The binder covers a surface of the PqqD family protein from Paracoccaceae that is built mainly from β-strands, with loops and a stretch of helix at its borders. The binder is an antibody Fv, with a heavy chain (HC) and a light chain (LC), each numbered sequentially. Every structure and binding outcome here is computed rather than measured.

Target sequence: MSYVVSPDCVACDVDGGLAILNLKTNLYFGLDEVGAEVWGLLKEPTSVPELAQSIASNFEVSQAECENDISRLLDEMAQNGLVVRA

Starting binder: VH: EVQLVESGAEVKKPGASVKVSCKASGYTFLDADIHWVRQAPGQRLEWMGWISPLMDVAKYSQKFQDRVTITRDTSASTAYMELSSLRSEDTAIYYCARDEIPFNGLGPYLGGTRLDYWGQGTLVTVSS VL: QSALTQPASVSGSPGQSITISCTGTSSDIGGYDSVSWFQQHPGKAPKLMLYDVSKRPSGVSSRFSGSKSGNTASLTISGLQAEDEADYYCSSPSDTELNVFGGGTKLTVL

Predicted complex (target, then binder):
């Protein structure tokens, strides 16, 4: 199961993270440094294990811990229309 | 203090275009959106469109979408509204207004709900 | 662009309370909790008095209050004063426009 960023969203780097605007809802969202990296990886369809592998190596956390955190983040992002299943 | 200062009054002929500027000060330009609203003499307020200076994207009212362009210049902290193919019915005061993005950091909030600071208005007169 | 419906005029005496209604549809006021109210004196730009139905910006008197029920929003001004005499506009997002204004209400203080 893979996710990809929604085509309805635009993003801009901001101090300490990423600002995202959903053009269909006109809602703004902020992501921290880890969320910004997840967003960047999701510009191509990517699975939770693949995301976790990239994030875990960059931030010195276990694969399993990282998968749980990424799954929670993706649920929040999907609920707000930031990502879709690919 | 937050201020929006618009360019001076314009007199135009039918068929011409007008470009009104809105210079912002007293806040970080990219932290708020800008709306354009017009008011013909004795008439109601009419929303024309909006821009996110941070994202450099604009949306327009269905009524104006074929004739209006809204842009910004970040280095000048200025938004612009250009209305083309002017008619006598376009005689109005054109306002810019700020829509502050809340500082709570994360989470959704809907743009276009506040309009907390307004420019002084720019009178555009379209006559033969 | 459709207007939200407001009475053309209302009046009241100093010290009284008045209410201005703003009626739309389920596609604007009924579907959003983002109603704003603006005061406009002659020759001046509008001033935000209320947002998100009932919230007051800093510096706006507590005499101004707002509510919403179904497709109708209300602005209430208590303790009317002469300077409250102005035009009042409501606004809301809609399913198709980021902002839709009402037709405006002239408040006269007698």
């Amino acid at each position: 199961m893979s996710y990809v960023v929604s085509p309805d969203c635009v993003a801009c780097d901001v101090d300490g993270g990423l600002a995202i605007l959903n053009l269909k809802t006109n809602l703004y969202f902020g992501l921290d440094e880890v969320g910004a990296e997840v967003w960047g990886l999701l510009k191509e369809p990517t699975s939770v294990p693949e995301l976790a592998q990239s994030i875990a190596s960059n931030f010195e956390v276990s694969q399993a811990e990282c998968e749980n955190d990424i799954s929670r983040l993706l649920d929040e992002m999907a609920q707000n229309g930031l990502v879709v299943r690919a | 203090e937050v201020q929006l200062v618009e360019s001076g009054a314009e007199v135009k002929k039918p068929g011409a275009s007008v470009k009104v500027s809105c210079k912002a000060s007293g806040y970080t330009f990219l932290d708020a959106d800008i709306h354009w609203v017009r008011q013909a003499p004795g008439q109601r307020l009419e929303w024309m469109g909006w821009i996110s200076p941070l994202m450099d994207v604009a949306k327009y009212s269905q009524k104006f979408q074929d004739r209006v362009t809204i842009t910004r210049d970040t280095s000048a902290s200025t938004a612009y509204m250009e209305l083309s193919s002017l008619r006598s019915e376009d005689t109005a005061i054109y306002y810019c207004a700020r829509d502050e993005i809340p500082f709570n950091g994360l989470g959704p909030y809907l743009g276009g709900t506040r309009l907390d600071y307004w420019g002084q208005g720019t009178l555009v007169t379209v006559s033969s | 662009q459709s207007a939200l419906t407001q009475p053309a005029s209302v009046s009241g005496s100093p010290g009284q309370s008045i209410t201005i209604s703003c009626t739309g549809t389920s596609s604007d006021i009924g579907g959003y909790d983002s109603v704003s109210w603006f005061q406009q004196h002659p020759g001046k730009a509008p001033k935000l008095m209320l947002y998100d139905v009932s919230k007051r910006p800093s510096g706006v008197s507590s005499r101004f209050s707002g509510s919403k029920s179904g497709n109708t929003a209300s602005l209430t001004i208590s303790g009317l004063q002469a300077e409250d005499e102005a035009d009042y506009y409501c606004s809301s997002p809609s399913d198709t426009e980021l902002n839709v204004f009402g037709g405006g209400t002239k408040l006269t203080v007698l």

At the start, target Tyr28 accepts or donates hydrogen bonds with HC Asp33 and Ser52 and lies against HC Met55, Ile101 and Tyr109. CDR-H2 covers a largely nonpolar patch around target Cys12 and Leu21, while CDR-H3 runs along target Asn26 to Phe29. Each design modifies the best binder so far, called the template.

## Design 1: HC position 55

HC Met55Leu: a worse binder, by prediction. Methionine reaches from CDR-H2 across target Val10, Ala11, Cys12, Ala19, Ile20, Leu21 and Tyr28. Leucine loses Ala19, Ile20 and Tyr28. Although also hydrophobic, its shorter, branched side chain probably cannot span the patch. Met55 stays.

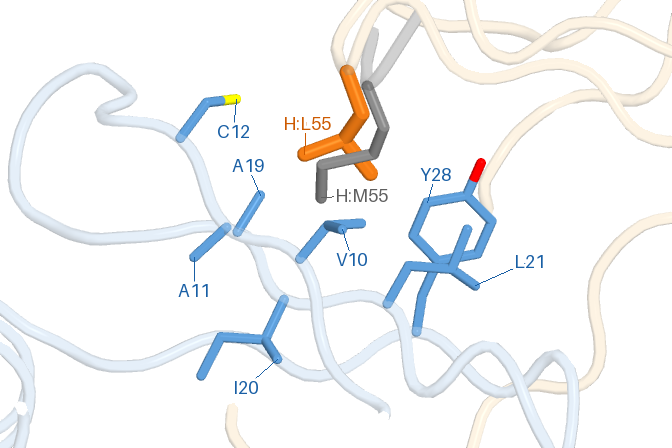
HC Met55Leu, with the old side chain gray, the new one orange, and target residues including Cys12, Ala19, Ile20 and Tyr28 blue. The close-ups each come from a single predicted structure, whose polar contacts are dashed; some don't hold up in repeat predictions, and the text doesn't count them.

## Design 2: across the HC loops

If HC Asp33Val + Val57Ile + Gly107Leu + Tyr109Leu is introduced, predicted binding weakens greatly. In the template, Asp33 and Tyr109 engage target Tyr28, Val57 grazes target Leu21 and Leu23, and Gly107 brushes target Tyr28 and Phe29. The variant cannot be placed reliably, so its contacts are unknown, although valine cannot supply aspartate's side-chain hydrogen bond. The set is dropped.

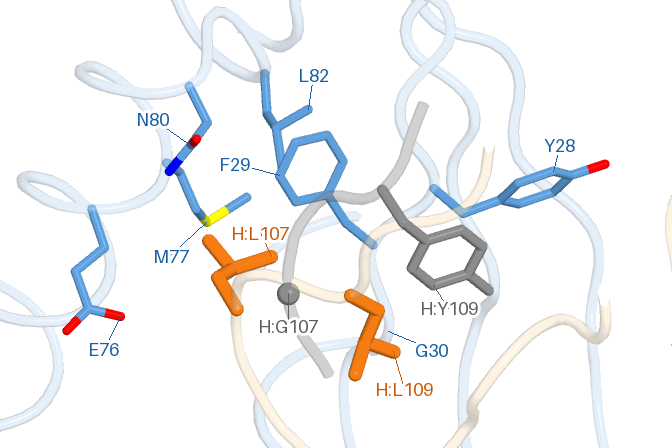
HC Gly107Leu + Tyr109Leu, with target Tyr28, Phe29, Gly30 and Met77.

## Design 3: CDR-H2 and CDR-H3

Bearing HC Met55Val + Leu106Ile + Tyr109Pro + Gly111Tyr, the binder is predicted to bind far less strongly. No dependable complex emerges. Valine may be too short for the patch under Met55, and proline removes the ring lying against target Tyr28. The set also alters Leu106, near target Gly30, and Gly111, whose backbone bonds to target Asn26, so no single cause can be assigned. The template stands.

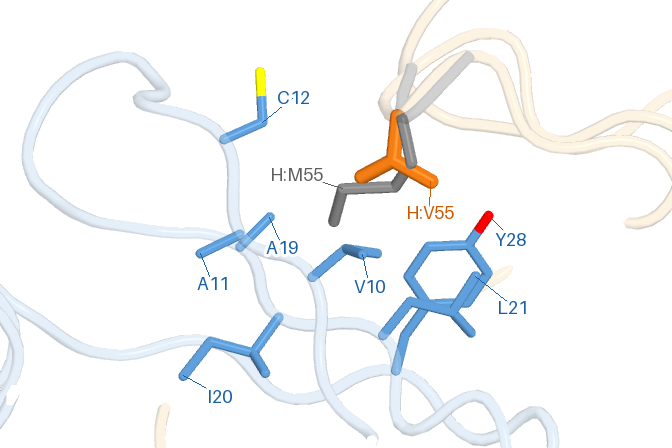
HC Met55Val, with target Val10, Cys12, Leu21 and Tyr28.

## Design 4: HC position 111

Set against the template, HC Gly111Pro outperforms it in the prediction. Glycine's backbone hydrogen bond with target Asn26 gives way to proline ring contacts with Asn26 and Tyr28, and HC Val57 settles against target Leu23. The added packing, perhaps with a stiffer CDR-H3, seems to outweigh the lost bond. Pro111 enters the template.

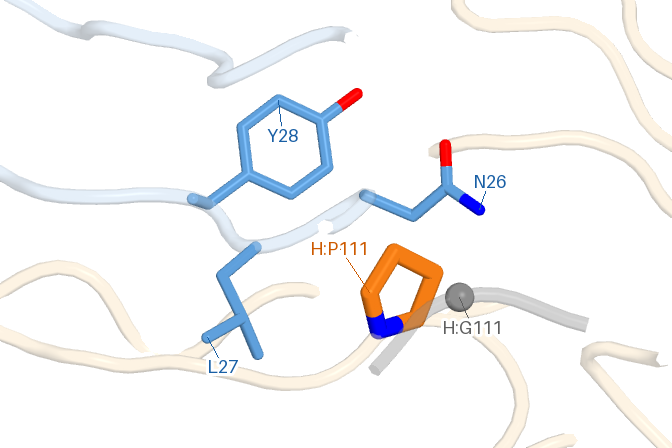
HC Gly111Pro, with target Asn26, Leu27 and Tyr28.

## Design 5: CDR-H2, CDR-H3 and CDR-L3

Once HC Ser52Arg + Leu54His + Gly105Thr + LC Leu98Trp is in place, the modelled binder holds the target far more loosely. In the template, Ser52 hydrogen-bonds to target Tyr28 and the Gly105 backbone to target Gly30, while Leu54 meets target Cys12 and Leu98 target Asn26. Every replacement is larger, so crowding is plausible, but there is no trustworthy structure to confirm it. None is kept.

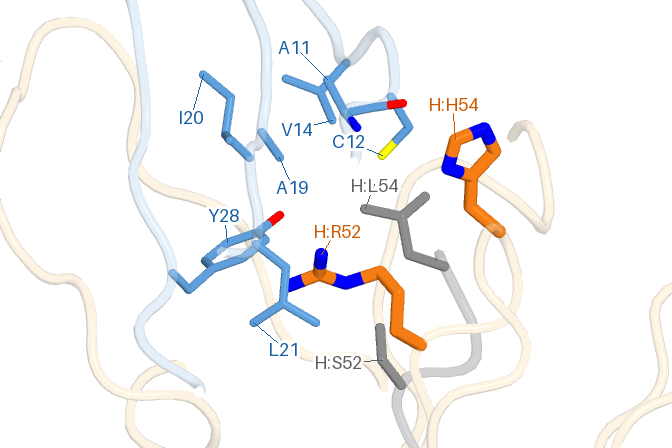
HC Ser52Arg + Leu54His, with target Cys12, Val14 and Tyr28.

## Design 6: HC position 101

The HC Ile101Leu variant's predicted engagement with the target remains about steady. Both isomers rest against target Tyr28, which suggests that this CDR-H3 contact tolerates either branching pattern. The template retains Ile101.

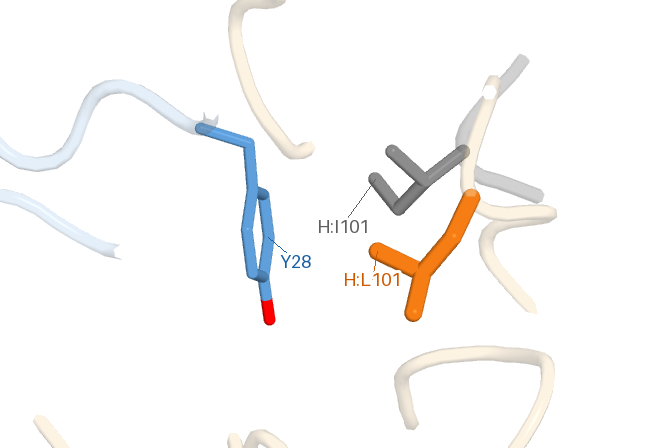
HC Ile101Leu, with target Tyr28.

## Design 7: HC positions 54 and 109

HC Leu54Met + Tyr109Met: a much worse binder, as computed. Met54 keeps target Cys12 and adds Val14, while Met109 preserves both the backbone hydrogen bond and the packing with target Tyr28. These contacts do not explain the drop. A flexible chain may substitute poorly for an aromatic ring, but neither change is tested alone. Both are discarded.

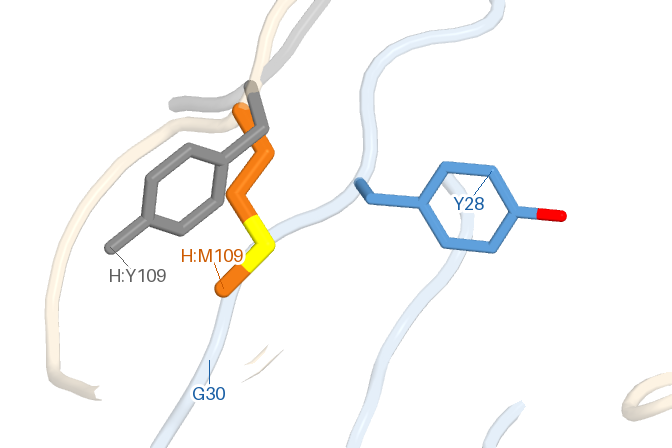
HC Tyr109Met, with target Tyr28 and Gly30.

## Design 8: HC positions 33 and 111

If HC Asp33Trp + Pro111Gln is introduced, binding is expected to weaken sharply. Both original residues touch target Tyr28, and the variant has no reliable placement. Tryptophan may crowd the site where aspartate forms its hydrogen bond, while glutamine gives up the constraint of proline's ring. The template is unchanged.

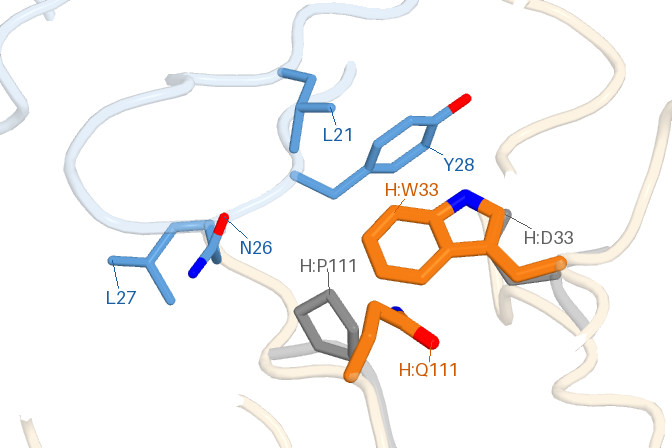
HC Asp33Trp + Pro111Gln, with target Leu21, Asn26, Leu27 and Tyr28.

## Design 9: around target Asn26 and Tyr28

Bearing HC Asp33Val + Trp50Gln + Tyr109Met + LC Leu98Ser, the binder binds much less strongly in the model. Gln50 and Ser98 hydrogen-bond to target Asn26, replacing packing against target Leu21 and Asn26 respectively, and Met109 preserves tyrosine's contacts. However, Val33 scarcely reaches target Tyr28, and both it and HC Ser52 lack the former bonds there. HC Met55 also loses target Ala11, and HC Lys59 its bond to target Leu23. The new polar contacts apparently cannot compensate, and the set is dropped.

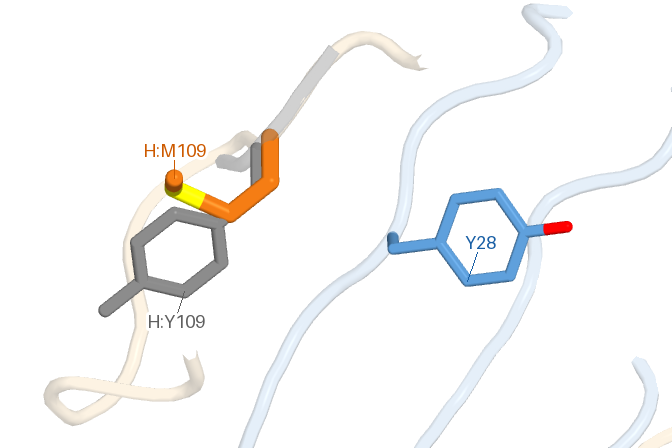
HC Tyr109Met, with target Tyr28.

## Design 10: LC position 98

Compared with the template, LC Leu98Pro roughly matches it in predicted binding. This CDR-L3 position ceases to touch target Asn26 consistently, HC Met55 loses target Ala11, and HC Pro111 loses target Tyr28. Leucine's contact therefore seems to contribute little. Leu98 remains.

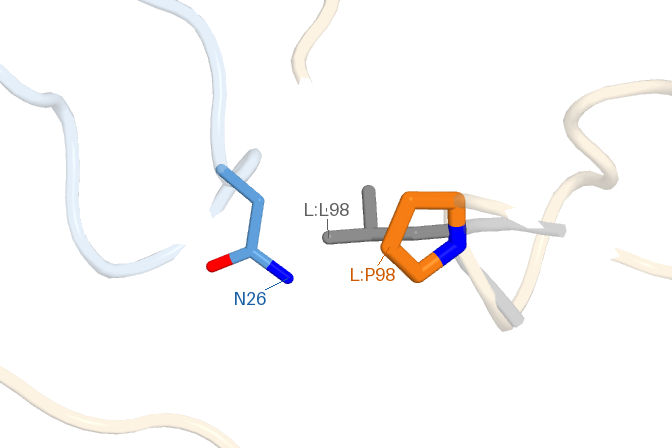
LC Leu98Pro, with target Asn26.

## Design 11: HC position 54 and CDR-H3

Once HC Leu54Asn + Leu106Gly + Gly107Asp + Tyr109Leu is made, the predicted grip is far looser. Asn54 still meets target Cys12, but Gly106 loses the backbone bond to target Gly30, and Asp107 finds no lasting partner. Leu109 keeps its backbone bond to target Tyr28 without packing against it. Elsewhere, HC Ser52, Val57 and Pro111 lose contacts with target Tyr28, Leu23 and Asn26 respectively. Reduced CDR-H3 packing may unsettle the wider interface. Nothing carries forward.

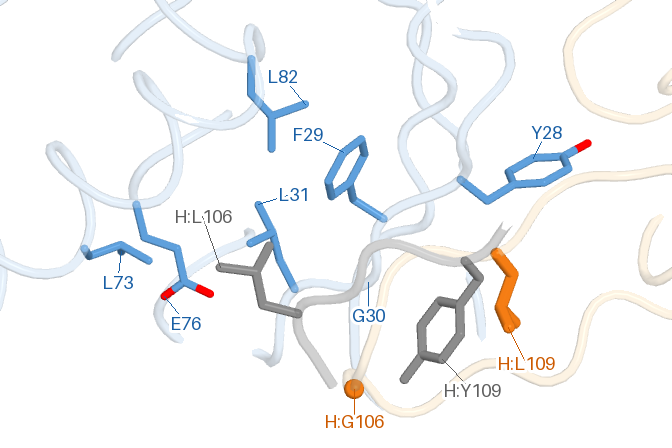
HC Tyr109Leu + Leu106Gly, with target Tyr28, Phe29, Gly30 and Leu31.

## Design 12: HC position 106 and LC position 98

The HC Leu106Lys + LC Leu98Asp variant's engagement is predicted to fade. Lys106 only skims target Gly30, losing the backbone bond, while Asp98 trades packing for a hydrogen bond with target Asn26. HC Pro111 shifts from target Tyr28 to Leu27, and HC Lys59 and Pro108 lose packing against target Asn26 and Leu27 respectively. Either new charge may be costly to bury at this largely uncharged surface. Neither is kept.

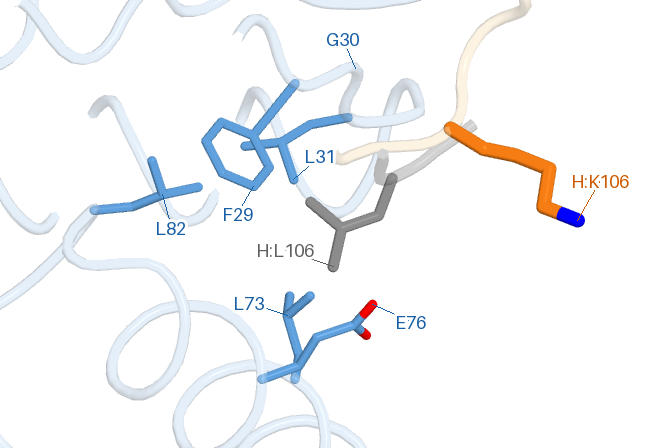
HC Leu106Lys, with target Phe29, Gly30, Leu31 and Glu76.

## Design 13: HC positions 55 and 107

HC Met55Phe + Gly107Thr: a better binder, by prediction. Phenylalanine covers the whole patch that methionine does, while Thr107 only brushes target Tyr28. HC Leu110 gains target Asn26 as HC Pro111 loses it, and HC Trp50 leaves target Leu21. A broad, rigid ring plausibly fills the patch well, though its effect cannot be separated from threonine's. Both join the template.

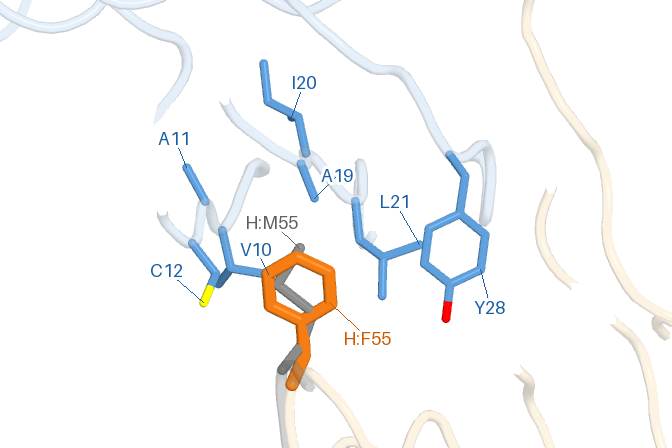
HC Met55Phe, with target Val10, Cys12, Ala19, Leu21 and Tyr28.

## Design 14: HC position 103 and LC position 99

If HC Phe103Ile + LC Asn99Ile is introduced, predicted binding stays about the same. Ile103 keeps target Tyr28 and Phe29 but gives up Ala19 and Gly30, and HC Leu110 loses target Asn26. LC position 99 makes no stable contact in either form. A smaller hydrophobic residue seems adequate at HC 103. The template stays as it is.

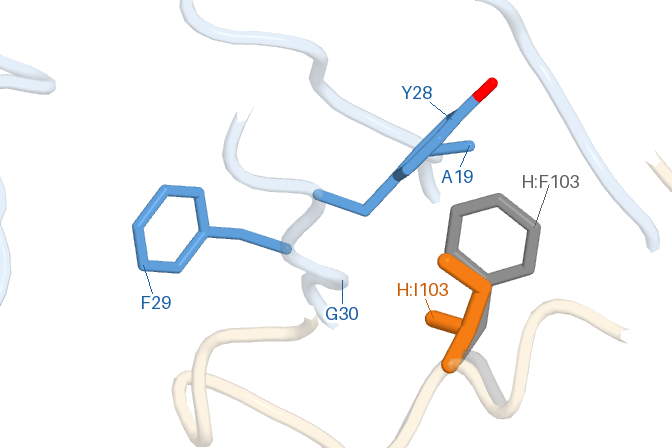
HC Phe103Ile, with target Ala19, Tyr28, Phe29 and Gly30.

## Design 15: HC position 110

Bearing HC Leu110Ile, the binder is expected to bind less strongly. Isoleucine retains target Leu27 but loses Asn26, which HC Pro111 picks up. Design 14 tolerates that same loss, so the cause may instead be a poorer fit from branching next to the backbone. Leu110 stays.

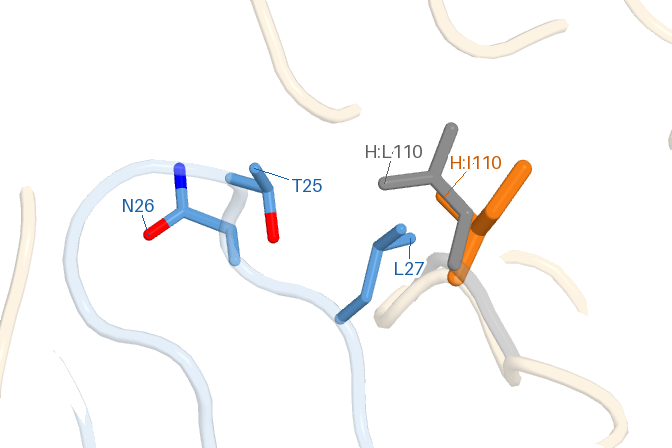
HC Leu110Ile, with target Thr25, Asn26 and Leu27.

## Design 16: HC positions 53, 58, 100 and 103

Against the template, HC Pro53Ile + Ala58Thr + Glu100Lys + Phe103Ile comes out ahead in predicted binding. Positions 53, 58 and 100 have no persistent target contact before or after, and Ile103 now merely grazes target Ala19, Phe29 and Gly30. HC Val57 gains target Leu21, while HC Lys59 loses its contacts with target Leu23 and Asn26. The contacts do not account for the gain, which may reflect loop shape or charge. The whole set is kept.

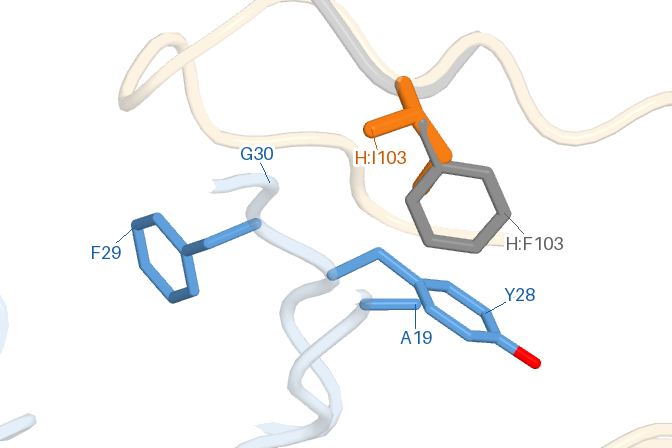
HC Phe103Ile, with target Ala19, Tyr28, Phe29 and Gly30.

## What the predictions favor

Design 16 is the best overall, with predicted binding far better than at the start. It carries HC Pro53Ile + Met55Phe + Ala58Thr + Glu100Lys + Phe103Ile + Gly107Thr + Gly111Pro, and its interface is modelled with confidence.

Final binder: VH: EVQLVESGAEVKKPGASVKVSCKASGYTFLDADIHWVRQAPGQRLEWMGWISILFDVTKYSQKFQDRVTITRDTSASTAYMELSSLRSEDTAIYYCARDKIPINGLTPYLPGTRLDYWGQGTLVTVSS VL: QSALTQPASVSGSPGQSITISCTGTSSDIGGYDSVSWFQQHPGKAPKLMLYDVSKRPSGVSSRFSGSKSGNTASLTISGLQAEDEADYYCSSPSDTELNVFGGGTKLTVL

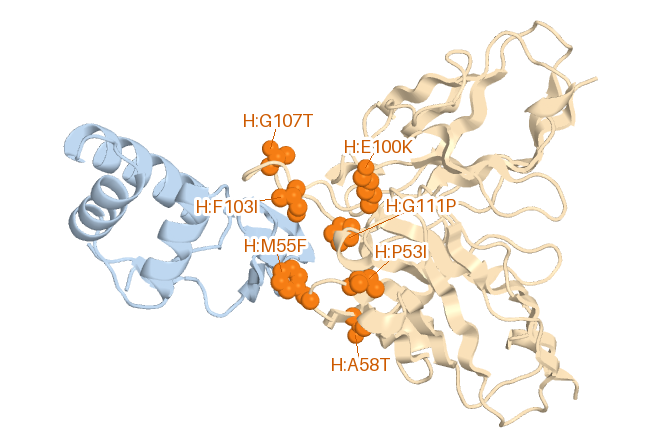
The final complex, with the target pale blue, the binder pale orange, and side chains that differ from the start as orange spheres.

The predictions favor surrounding target Tyr28 with hydrogen bonds from small polar residues, HC Asp33 and Ser52, and with packing from HC Tyr109, Pro111 and isoleucine or leucine at 101. At HC 55 they favor a hydrophobic side chain that spans the patch from target Val10 to Tyr28, as phenylalanine and methionine do. CDR-H3 follows the target strand through backbone bonds from HC Gly105 to target Gly30 and from HC Tyr109 to target Tyr28. Leucine suits HC 110, against target Asn26 and Leu27, and HC 106, which ends up against target Phe29, Leu31, Glu76 and Met77. HC 103 and LC 98 appear more tolerant.

The clearest things to avoid are a shorter, branched side chain at HC 55 and isoleucine at HC 110. Every design that replaces HC Asp33, Ser52, Leu54, Leu106 or Tyr109 also has weaker predicted binding. Those changes always come with others, so the evidence is less direct, but it favors leaving these residues in place.